Designing a minibinder against the strands of a flavin reductase family protein

The surface covered by this binder is a patch of beta strands and adjoining loops on a flavin reductase family protein from Fournierella sp. It offers exposed backbone for another strand to pair with, along with a mix of small hydrophobic and charged side chains.

The target sequence is: MDRTALQKLDYGLYVLTAVDGGRGVGCVVSAVTPLATADPQLTVSLHRENFTARAVQRGKTFALSVLAESAPLKLIERFGLCSCAEMDKFEGLQVAELRAMPCPAEHVSAILICRVKDVTEAGERLLVLAGVTDAAVLSGEPPLRDKAYRLEQKGPVPPRASPLLKKGSLLFENR

The 72-residue starting binder is: SALERIKRRIKEAARRGGSFSTDLRATPENLAMVRRAIEEARAESAAAGEATTIILRKLDGTISVEVYPARN

Here is the predicted structure of the unmutated complex.
């Protein structure tokens, strides 16, 4: 099997956030798939050991922030490379709250509020089925695509700047 | 009260959309009060109901509210 064929799949780039013990937690995800149903639904792939994935399973509610093309590397690094459970990823961040779910306020095209409907295990990953319970469009900026971000990472970015790019078959995976 | 003022402004903004600053610092107490104002405005006004999108923003340590009317 030529695994480079998987790189032809086109993914978005999102910050997934949840509330755990009264505080915001979050990670970067790319494997989000909408479902065309009467009730809006989607799936998200998460590593089962991810701290935010555990918060999603406990709280059953999460937000997806669709990153805009303007999203700076530092925003992606904040949610993607900082795998420390003790780190407050929202400290010093401009925040937008929809349905009490904290999200980045800047460089976000849209927010989707999601309620977990089902969780299926697939090896070390979880496939989360969720209903979309609220949504907002925050800007007309085009959404950032995973492929576009990965192509920029091949430019003058420090070697091995994102260890998250080396975990699994997906762009980001947090501890 | 600040709670009733914020609720009234949310209900007014629900008709045509809009945003406003609460002029409150983003303390835990003030955030809780603004969240409460949002929930009470939804319960008390059809215009601010479940179809209306209401975003609480923390910008430079100050709380503002942005209201999008229902699109359906």
């Amino acid at each position: 099997m030529d695994r480079t064929a998987l790189q032809k799949l086109d993914y978005g780039l999102y910050v997934l956030t949840a509330v755990d013990g009264g505080r915001g937690v979050g990670c970067v995800v790319s494997a989000v798939t909408p479902l065309a149903t009467a009730d809006p639904q989607l799936t998200v792939s998460l590593h089962r050991e991810n701290f935010t994935a555990r918060a999603v399973q406990r709280g059953k509610t999460f937000a997806l922030s669709v990153l805009a093309e303007s999203a700076p590397l530092k925003l992606i690094e904040r949610f993607g490379l900082c795998s420390c459970a003790e780190m407050d990823k929202f400290e010093g961040l401009q925040v937008a709250e929809l349905r009490a779910m904290p999200c980045p306020a800047e460089h976000v095209s849209a927010i989707l509020i999601c309620r977990v409907k089902d969780v299926t295990e697939a090896g070390e990953r979880l496939l989360v089925l969720a209903g979309v319970t609220d949504a907002a469009v925050l800007s007309g900026e085009p959404p950032l695509r995973d492929k576009a971000y990965r192509l920029e990472q091949k430019g003058p970015v420090p070697p091995r700047a994102s260890p998250l790019l080396k975990k699994g078959s997906l762009l980001f995976e947090n501890r | 009260s600040a709670l009733e003022r914020i609720k009234r402004r949310i209900k007014e903004a629900a008709r045509r959309g809009g945003s406003f600053s609460t002029d409150l610092r983003a303390t835990p107490e003030n955030l809780a009060m603004v969240r409460r104002a949002i929930e009470e405005a939804r319960a008390e006004s059809a215009a601010a109901g479940e179809a209306t999108t209401i975003i609480l923003r923390k910008l430079d340590g100050t709380i503002s509210v942005e209201v999008y009317p229902a699109r359906n």

At the start, the binder's second strand lies along the target, pairing Leu56 with target Glu97 and Lys58 with target Val95 through backbone hydrogen bonds. The binder's second and third helices add salt bridges. Each round alters the parent, meaning the best design so far, and is compared with it. All structures and effects on binding here come from computer prediction, and none has been measured.

Round 1 combines R35S and I55F. The binder's Arg35, on the second helix, forms a salt bridge with target Glu97, and Ile55, on the pairing strand, rests against target Ala96. Predicted binding is weaker. The binder sits differently, with Ser35 touching and hydrogen bonding to Glu97 and Phe55 spreading over the target's Gln94, Val95, Ala96 and Ala105. The broader contact may not repay the lost charge pair, though either substitution could be responsible.

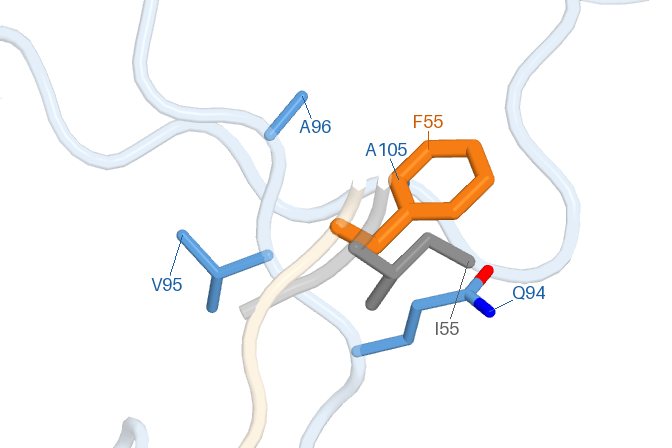
I55F near target Gln94, Val95, Ala96 and Ala105, with the old binder laid onto the new pose, the old side chain gray, the new one orange and target residues blue. Dashes in these pictures mark polar contacts in a single prediction; the description keeps to bonds found in a majority of the models.

Round 2 makes E50G and I54E. Glu50, on the third helix, holds target Arg99 through a salt bridge and a backbone hydrogen bond, while Ile54 grazes target Glu97 and Leu98. The modelled interface deteriorates sharply, and the binder has no reliable placement. Removing one acid from Arg99 and adding another near Glu97 could both contribute.

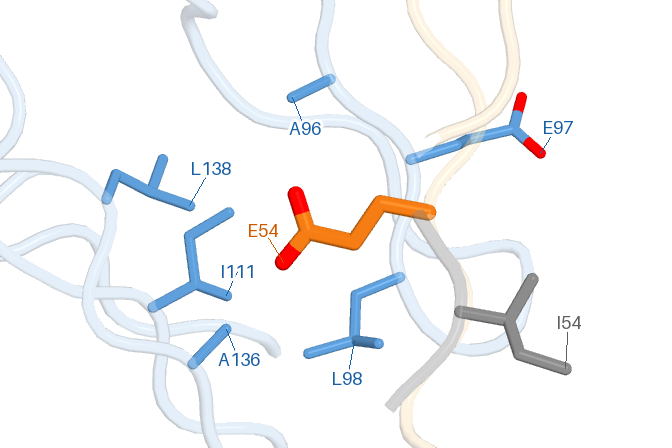
I54E laid onto the parent's pose, with target Ala96, Glu97, Leu98, Ile111, Ala136 and Leu138.

Round 3 tries R35H alone, replacing the arginine paired with target Glu97. This variant is predicted to bind much more weakly. His35 hydrogen bonds to Glu97 and touches target Ala100, but histidine is shorter and mostly neutral, so it probably cannot supply the same attraction.

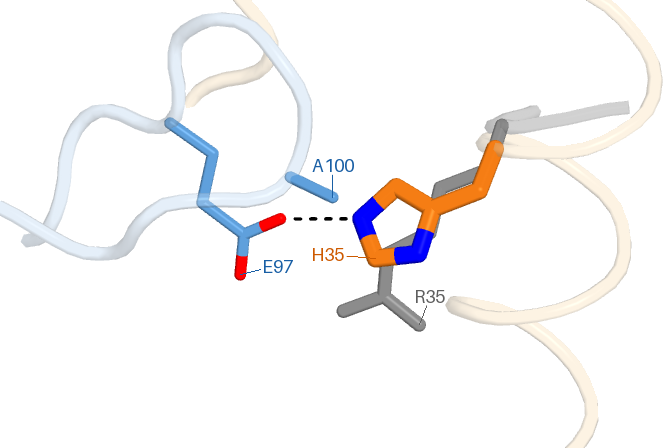
R35H with target Glu97 and Ala100.

In round 4, T52S trims a strand threonine that only brushes target Arg99. Predicted binding is essentially unchanged, and the parent stays. Ser52 has no lasting contact with the target, and the backbone hydrogen bond between the binder's Glu50 and Arg99 disappears. Neither that bond nor the threonine's methyl group seems to matter much in this pose.

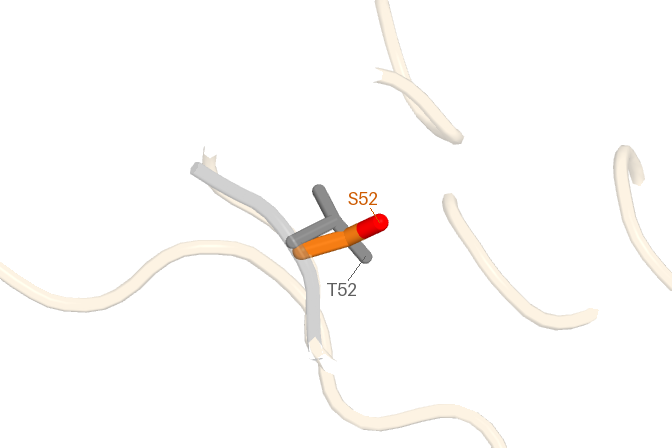
T52S, with no target residue close enough to be drawn.

Round 5 pairs K58Y with D60T. Lys58 bonds to target Val95 backbone to backbone, and Asp60, in the following loop, hydrogen bonds to target Gln94. The pair is expected to reduce affinity greatly. Tyr58 keeps the backbone bond, lies against Val95 and Glu97 and hydrogen bonds to the latter, while the binder's Leu59 reaches target Gly92 and Leu93. Thr60, however, lets go of the target. Losing the hold on Gln94, or a positive charge near Glu97, may outweigh the added packing.

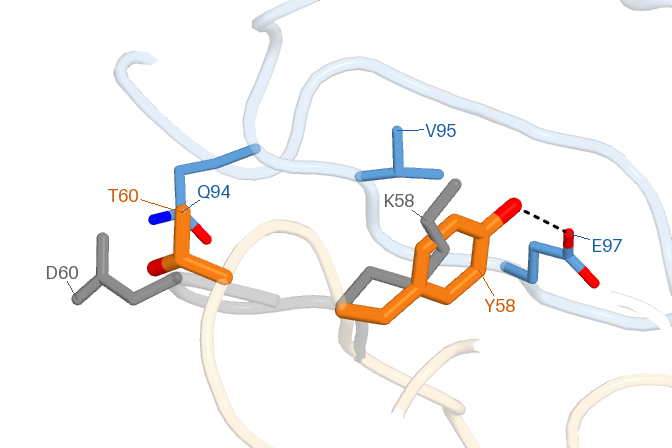
K58Y and D60T with target Gln94, Val95 and Glu97.

Round 6 brings T52Q and T53R. Thr52 sits lightly against target Arg99, and Thr53 skims the target's Leu98, Asp134, Ala135 and Ala136. The variant is far inferior by the score, with no dependable pose. Long side chains may crowd this end of the strand, although the two effects cannot be separated.

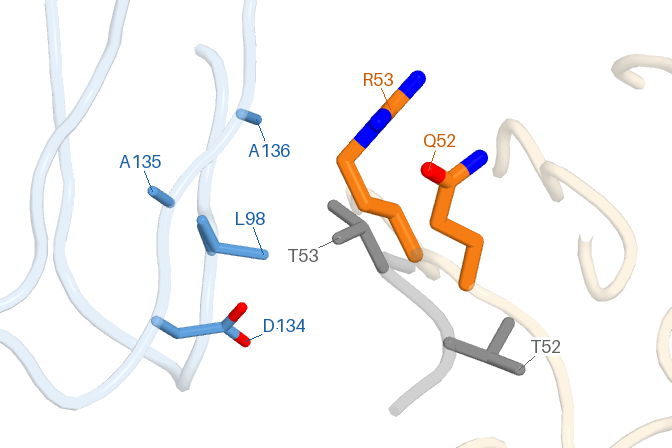
T52Q and T53R with target Leu98, Asp134, Ala135 and Ala136.

Round 7 returns to the binder's salt bridge with target Glu97, using R35N. The modelled interface deteriorates. Asn35 hydrogen bonds to Glu97 and touches target Ala100, but the binder's Ile55 leaves target Ala96 and its Asp60 releases target Gln94. A neutral hydrogen bond again appears to be a poor replacement for the charge pair.

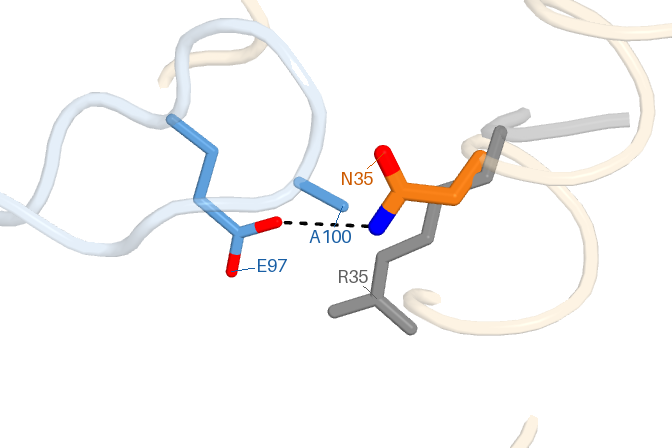
R35N with target Glu97 and Ala100.

Round 8 introduces I54R and K58L. Ile54 has only glancing contact with target Glu97 and Leu98, and Lys58 pairs with the backbone of target Val95. Predicted binding is much weaker, and no convincing complex emerges. As in round 2, a charge at position 54 may sit badly near hydrophobic target residues, but both rounds include a second substitution.

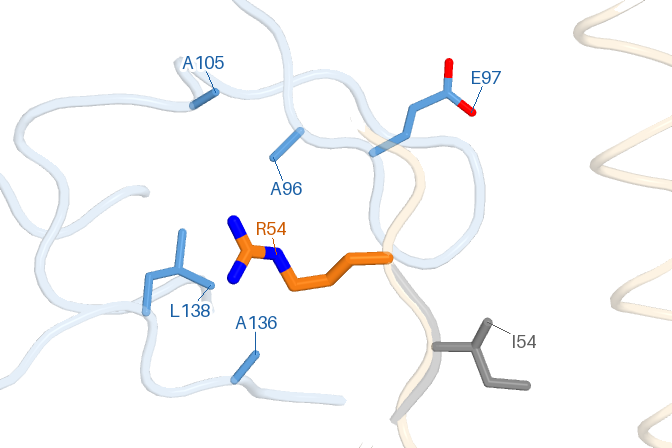
I54R laid onto the parent's pose, with target Ala96, Glu97, Ala105, Ala136 and Leu138.

Round 9 makes two conservative substitutions, R42K and L59I. Arg42, on the second helix, lies near the like charge of target Arg99, and Leu59 leans on target Gln94. Together they are expected to reduce affinity. Lys42 remains near Arg99 but finds a salt bridge with target Asp134, and the binder's Ile55 gains contact with target Leu98. Meanwhile Ile59 only grazes target Gln94 and Ala105, and the binder's Glu50 loses its grip on Arg99. These losses presumably exceed the gains.

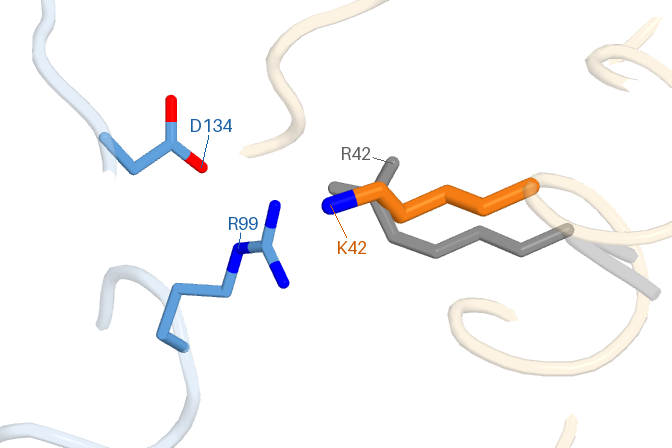
R42K with target Arg99 and Asp134.

Round 10 tests Y68V on the binder's third strand, where the tyrosine makes no consistent contact with the target. The modelled interface improves greatly, and this design becomes the parent. Val68 has no consistent contact either, but the whole binder shifts. Its Thr52 now rests on target Leu98 and hydrogen bonds to target Asp134 and the backbone of Ala135, while Glu50 leaves Arg99 and Ile55 leaves Ala96.

The strand pairing slides by one residue too, so that the binder's Ile55 faces target Glu97 and its Arg57 faces Val95. The benefit looks indirect: removing a bulky ring may let the sheet settle into a better alignment, though the contacts at position 68 do not themselves explain it.

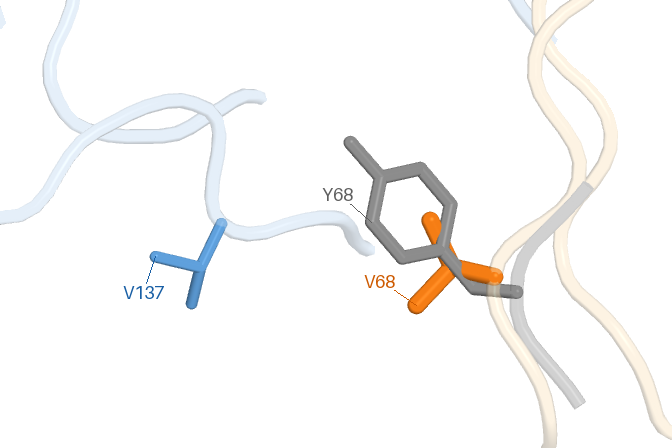
Y68V with target Val137.

Round 11 applies T52S and R57V to the new parent. Thr52 has its new contacts with target Leu98, Asp134 and Ala135, and Arg57 both touches target Val95 and bonds to its backbone. The variant is predicted to bind more tightly, and both substitutions are carried forward. Ser52 keeps the hydrogen bonds to Asp134 and Ala135, and Val57 keeps the backbone pairing. The binder's Ile54 takes over the packing against Leu98 and its Val68 meets target Ala136, while Lys58 comes away from target Gln94. Smaller side chains may allow a closer fit, and valine suits a strand. Neither substitution can claim the credit, since T52S was tested alone only in the earlier pose.

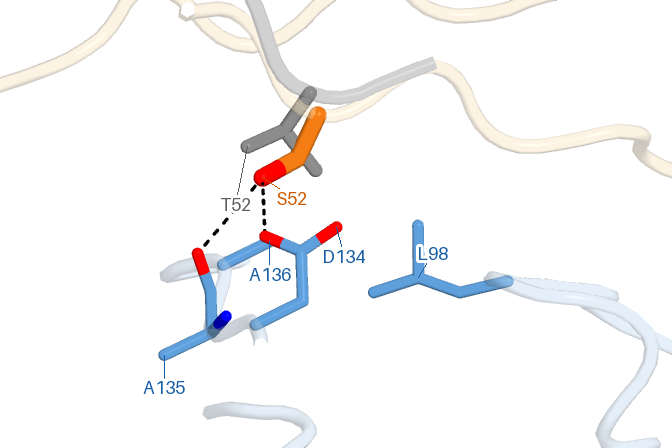
T52S with target Leu98, Asp134, Ala135 and Ala136.

Round 12 makes R35K and I55T. Both original residues engage target Glu97, Arg35 by its salt bridge and Ile55 by backbone pairing and packing. Predicted binding is far weaker, with no trustworthy pose. Lysine keeps the charge and threonine the branched shape, so arginine's reach, isoleucine's hydrophobic bulk or both may matter.

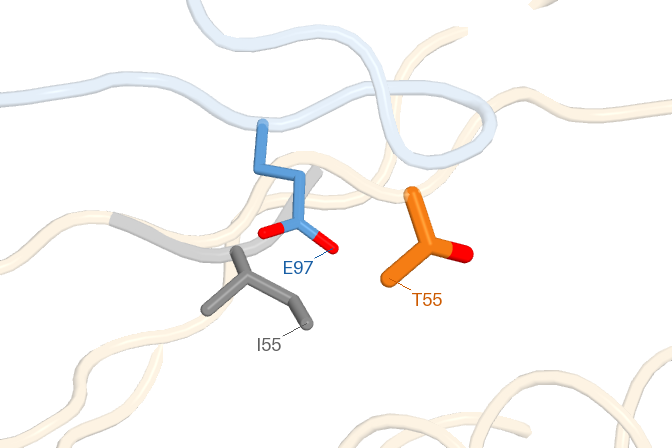
I55T laid onto the parent's pose, with target Glu97.

In round 13, R35W puts a large aromatic ring in place of the salt bridge to target Glu97. The result is markedly inferior by the score. Trp35 hydrogen bonds to Glu97 and covers the target from there through Leu98 and Arg99 to Ala100, while the binder's Ile55 loses its packing on Glu97. Extra surface apparently cannot make up for the missing charge.

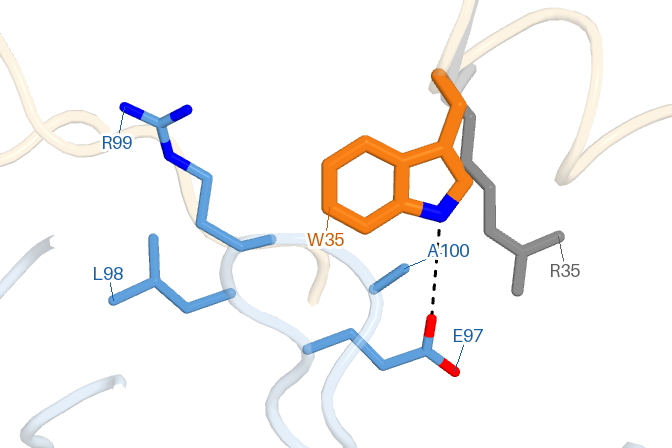
R35W with target Glu97, Leu98, Arg99 and Ala100.

Round 14 combines T53F and I55N. Thr53 brushes target Glu97 and Leu98, and Ile55 lies against Glu97 and pairs with its backbone. The modelled interface deteriorates severely, leaving the binder's position uncertain. Asparagine is a poor strand former and phenylalanine may be too large here, so either could upset the pairing.

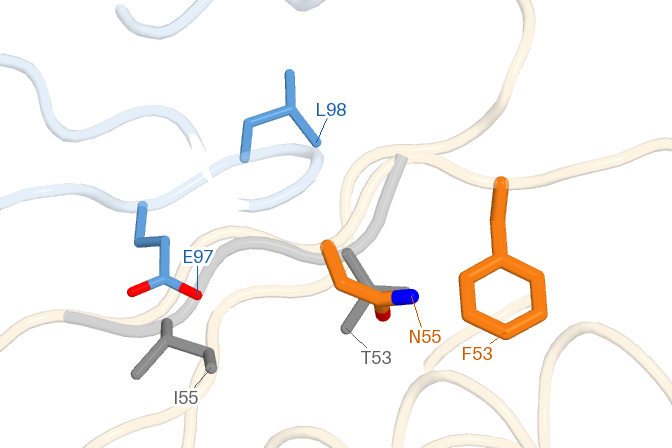
I55N and T53F laid onto the parent's pose, with target Glu97 and Leu98.

Round 15 reverses a charge with R42E, where the binder's arginine sits close to target Arg99. Expected affinity is about the same, and the parent is kept. Glu42 does turn the like-charge pairing into a salt bridge with Arg99. The contacts do not explain why this brings no gain, though salt bridges exposed to water often contribute little.

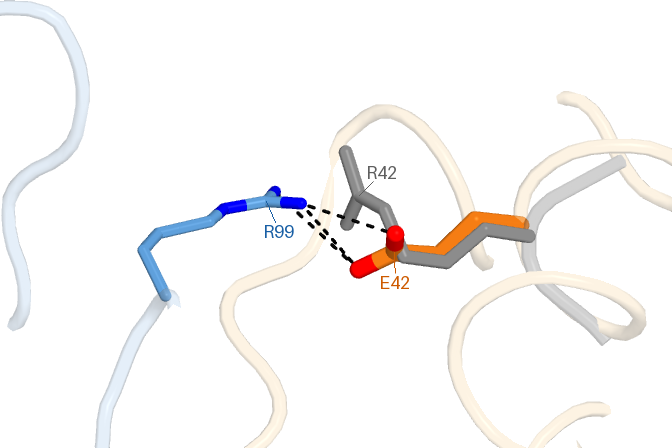
R42E with target Arg99.

Round 16 repeats R35N on the current parent, whose Arg35 still pairs with target Glu97. This design is predicted to bind more weakly. Asn35 scarcely reaches Glu97, and the binder's Ile55 no longer packs against that residue. The preference for arginine seems to hold in both poses.

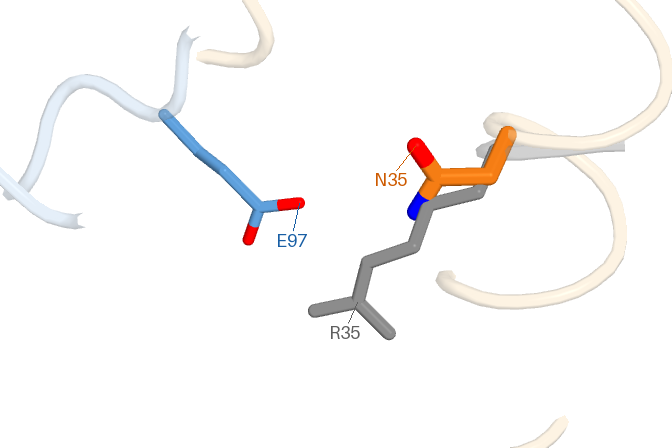
R35N with target Glu97.

Round 17 tries I55E and L59W. Ile55 is the strand partner of target Glu97, and Leu59 nestles against target Leu93 and Gln94. The substitutions are expected to reduce affinity substantially, and no reliable pose is found. Glu55 would face another acid and Trp59 may crowd the target's loop, but their shares are unknown.

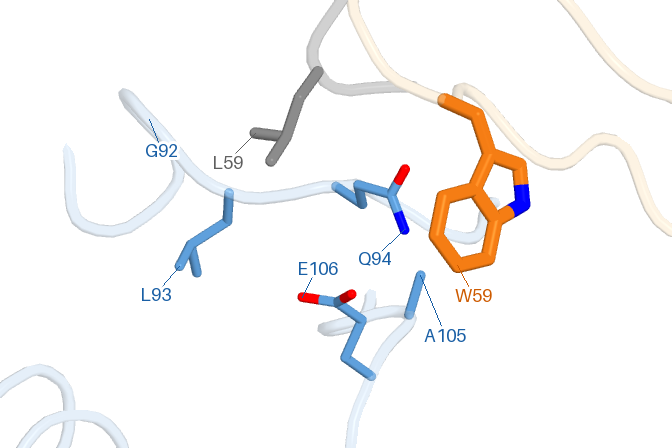
L59W laid onto the parent's pose, with target Gly92, Leu93, Gln94, Ala105 and Glu106.

The best design overall is the one from round 11, carrying Y68V, T52S and R57V. Its interface is confidently modelled, and its predicted binding is much stronger than that of the starting binder.

Its sequence is: SALERIKRRIKEAARRGGSFSTDLRATPENLAMVRRAIEEARAESAAAGEASTIILVKLDGTISVEVVPARN

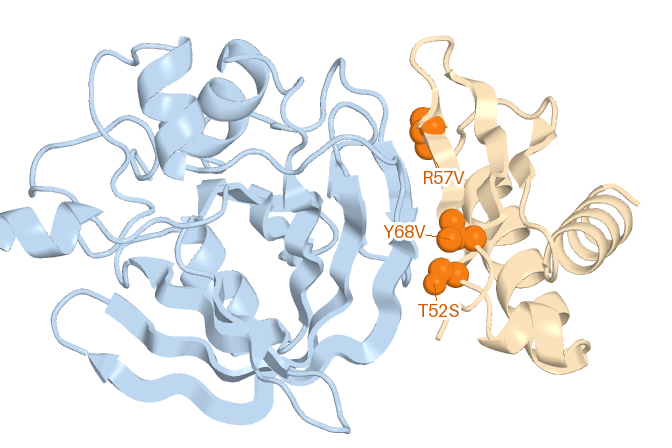
The final complex, with the target pale blue, the binder pale orange and the side chains that differ from the start as orange spheres.

For this target, the predictions favor a binder that lays a strand along the exposed backbone, with binder Ile55 paired to target Glu97 and Val57 to target Val95. Compact hydrophobic side chains support the pairing: Ile54 against target Ala96 and Leu98, Leu56 against Ala96, and Leu59 against Leu93 and Gln94. A small hydroxyl side chain at binder position 52 reaches target Asp134 and the backbone of Ala135. Valine is favored over tyrosine at position 68, beside target Ala136, and arginine at position 35, opposite Glu97, is favored over every replacement tried. Position 42 accepts either charge.

The predictions argue against trading that arginine's salt bridge for a neutral hydrogen bond or aromatic packing. They also discourage polar or charged residues at binder positions 54 and 55 and large ones at 52, 53 and 59, although that evidence comes entirely from paired substitutions.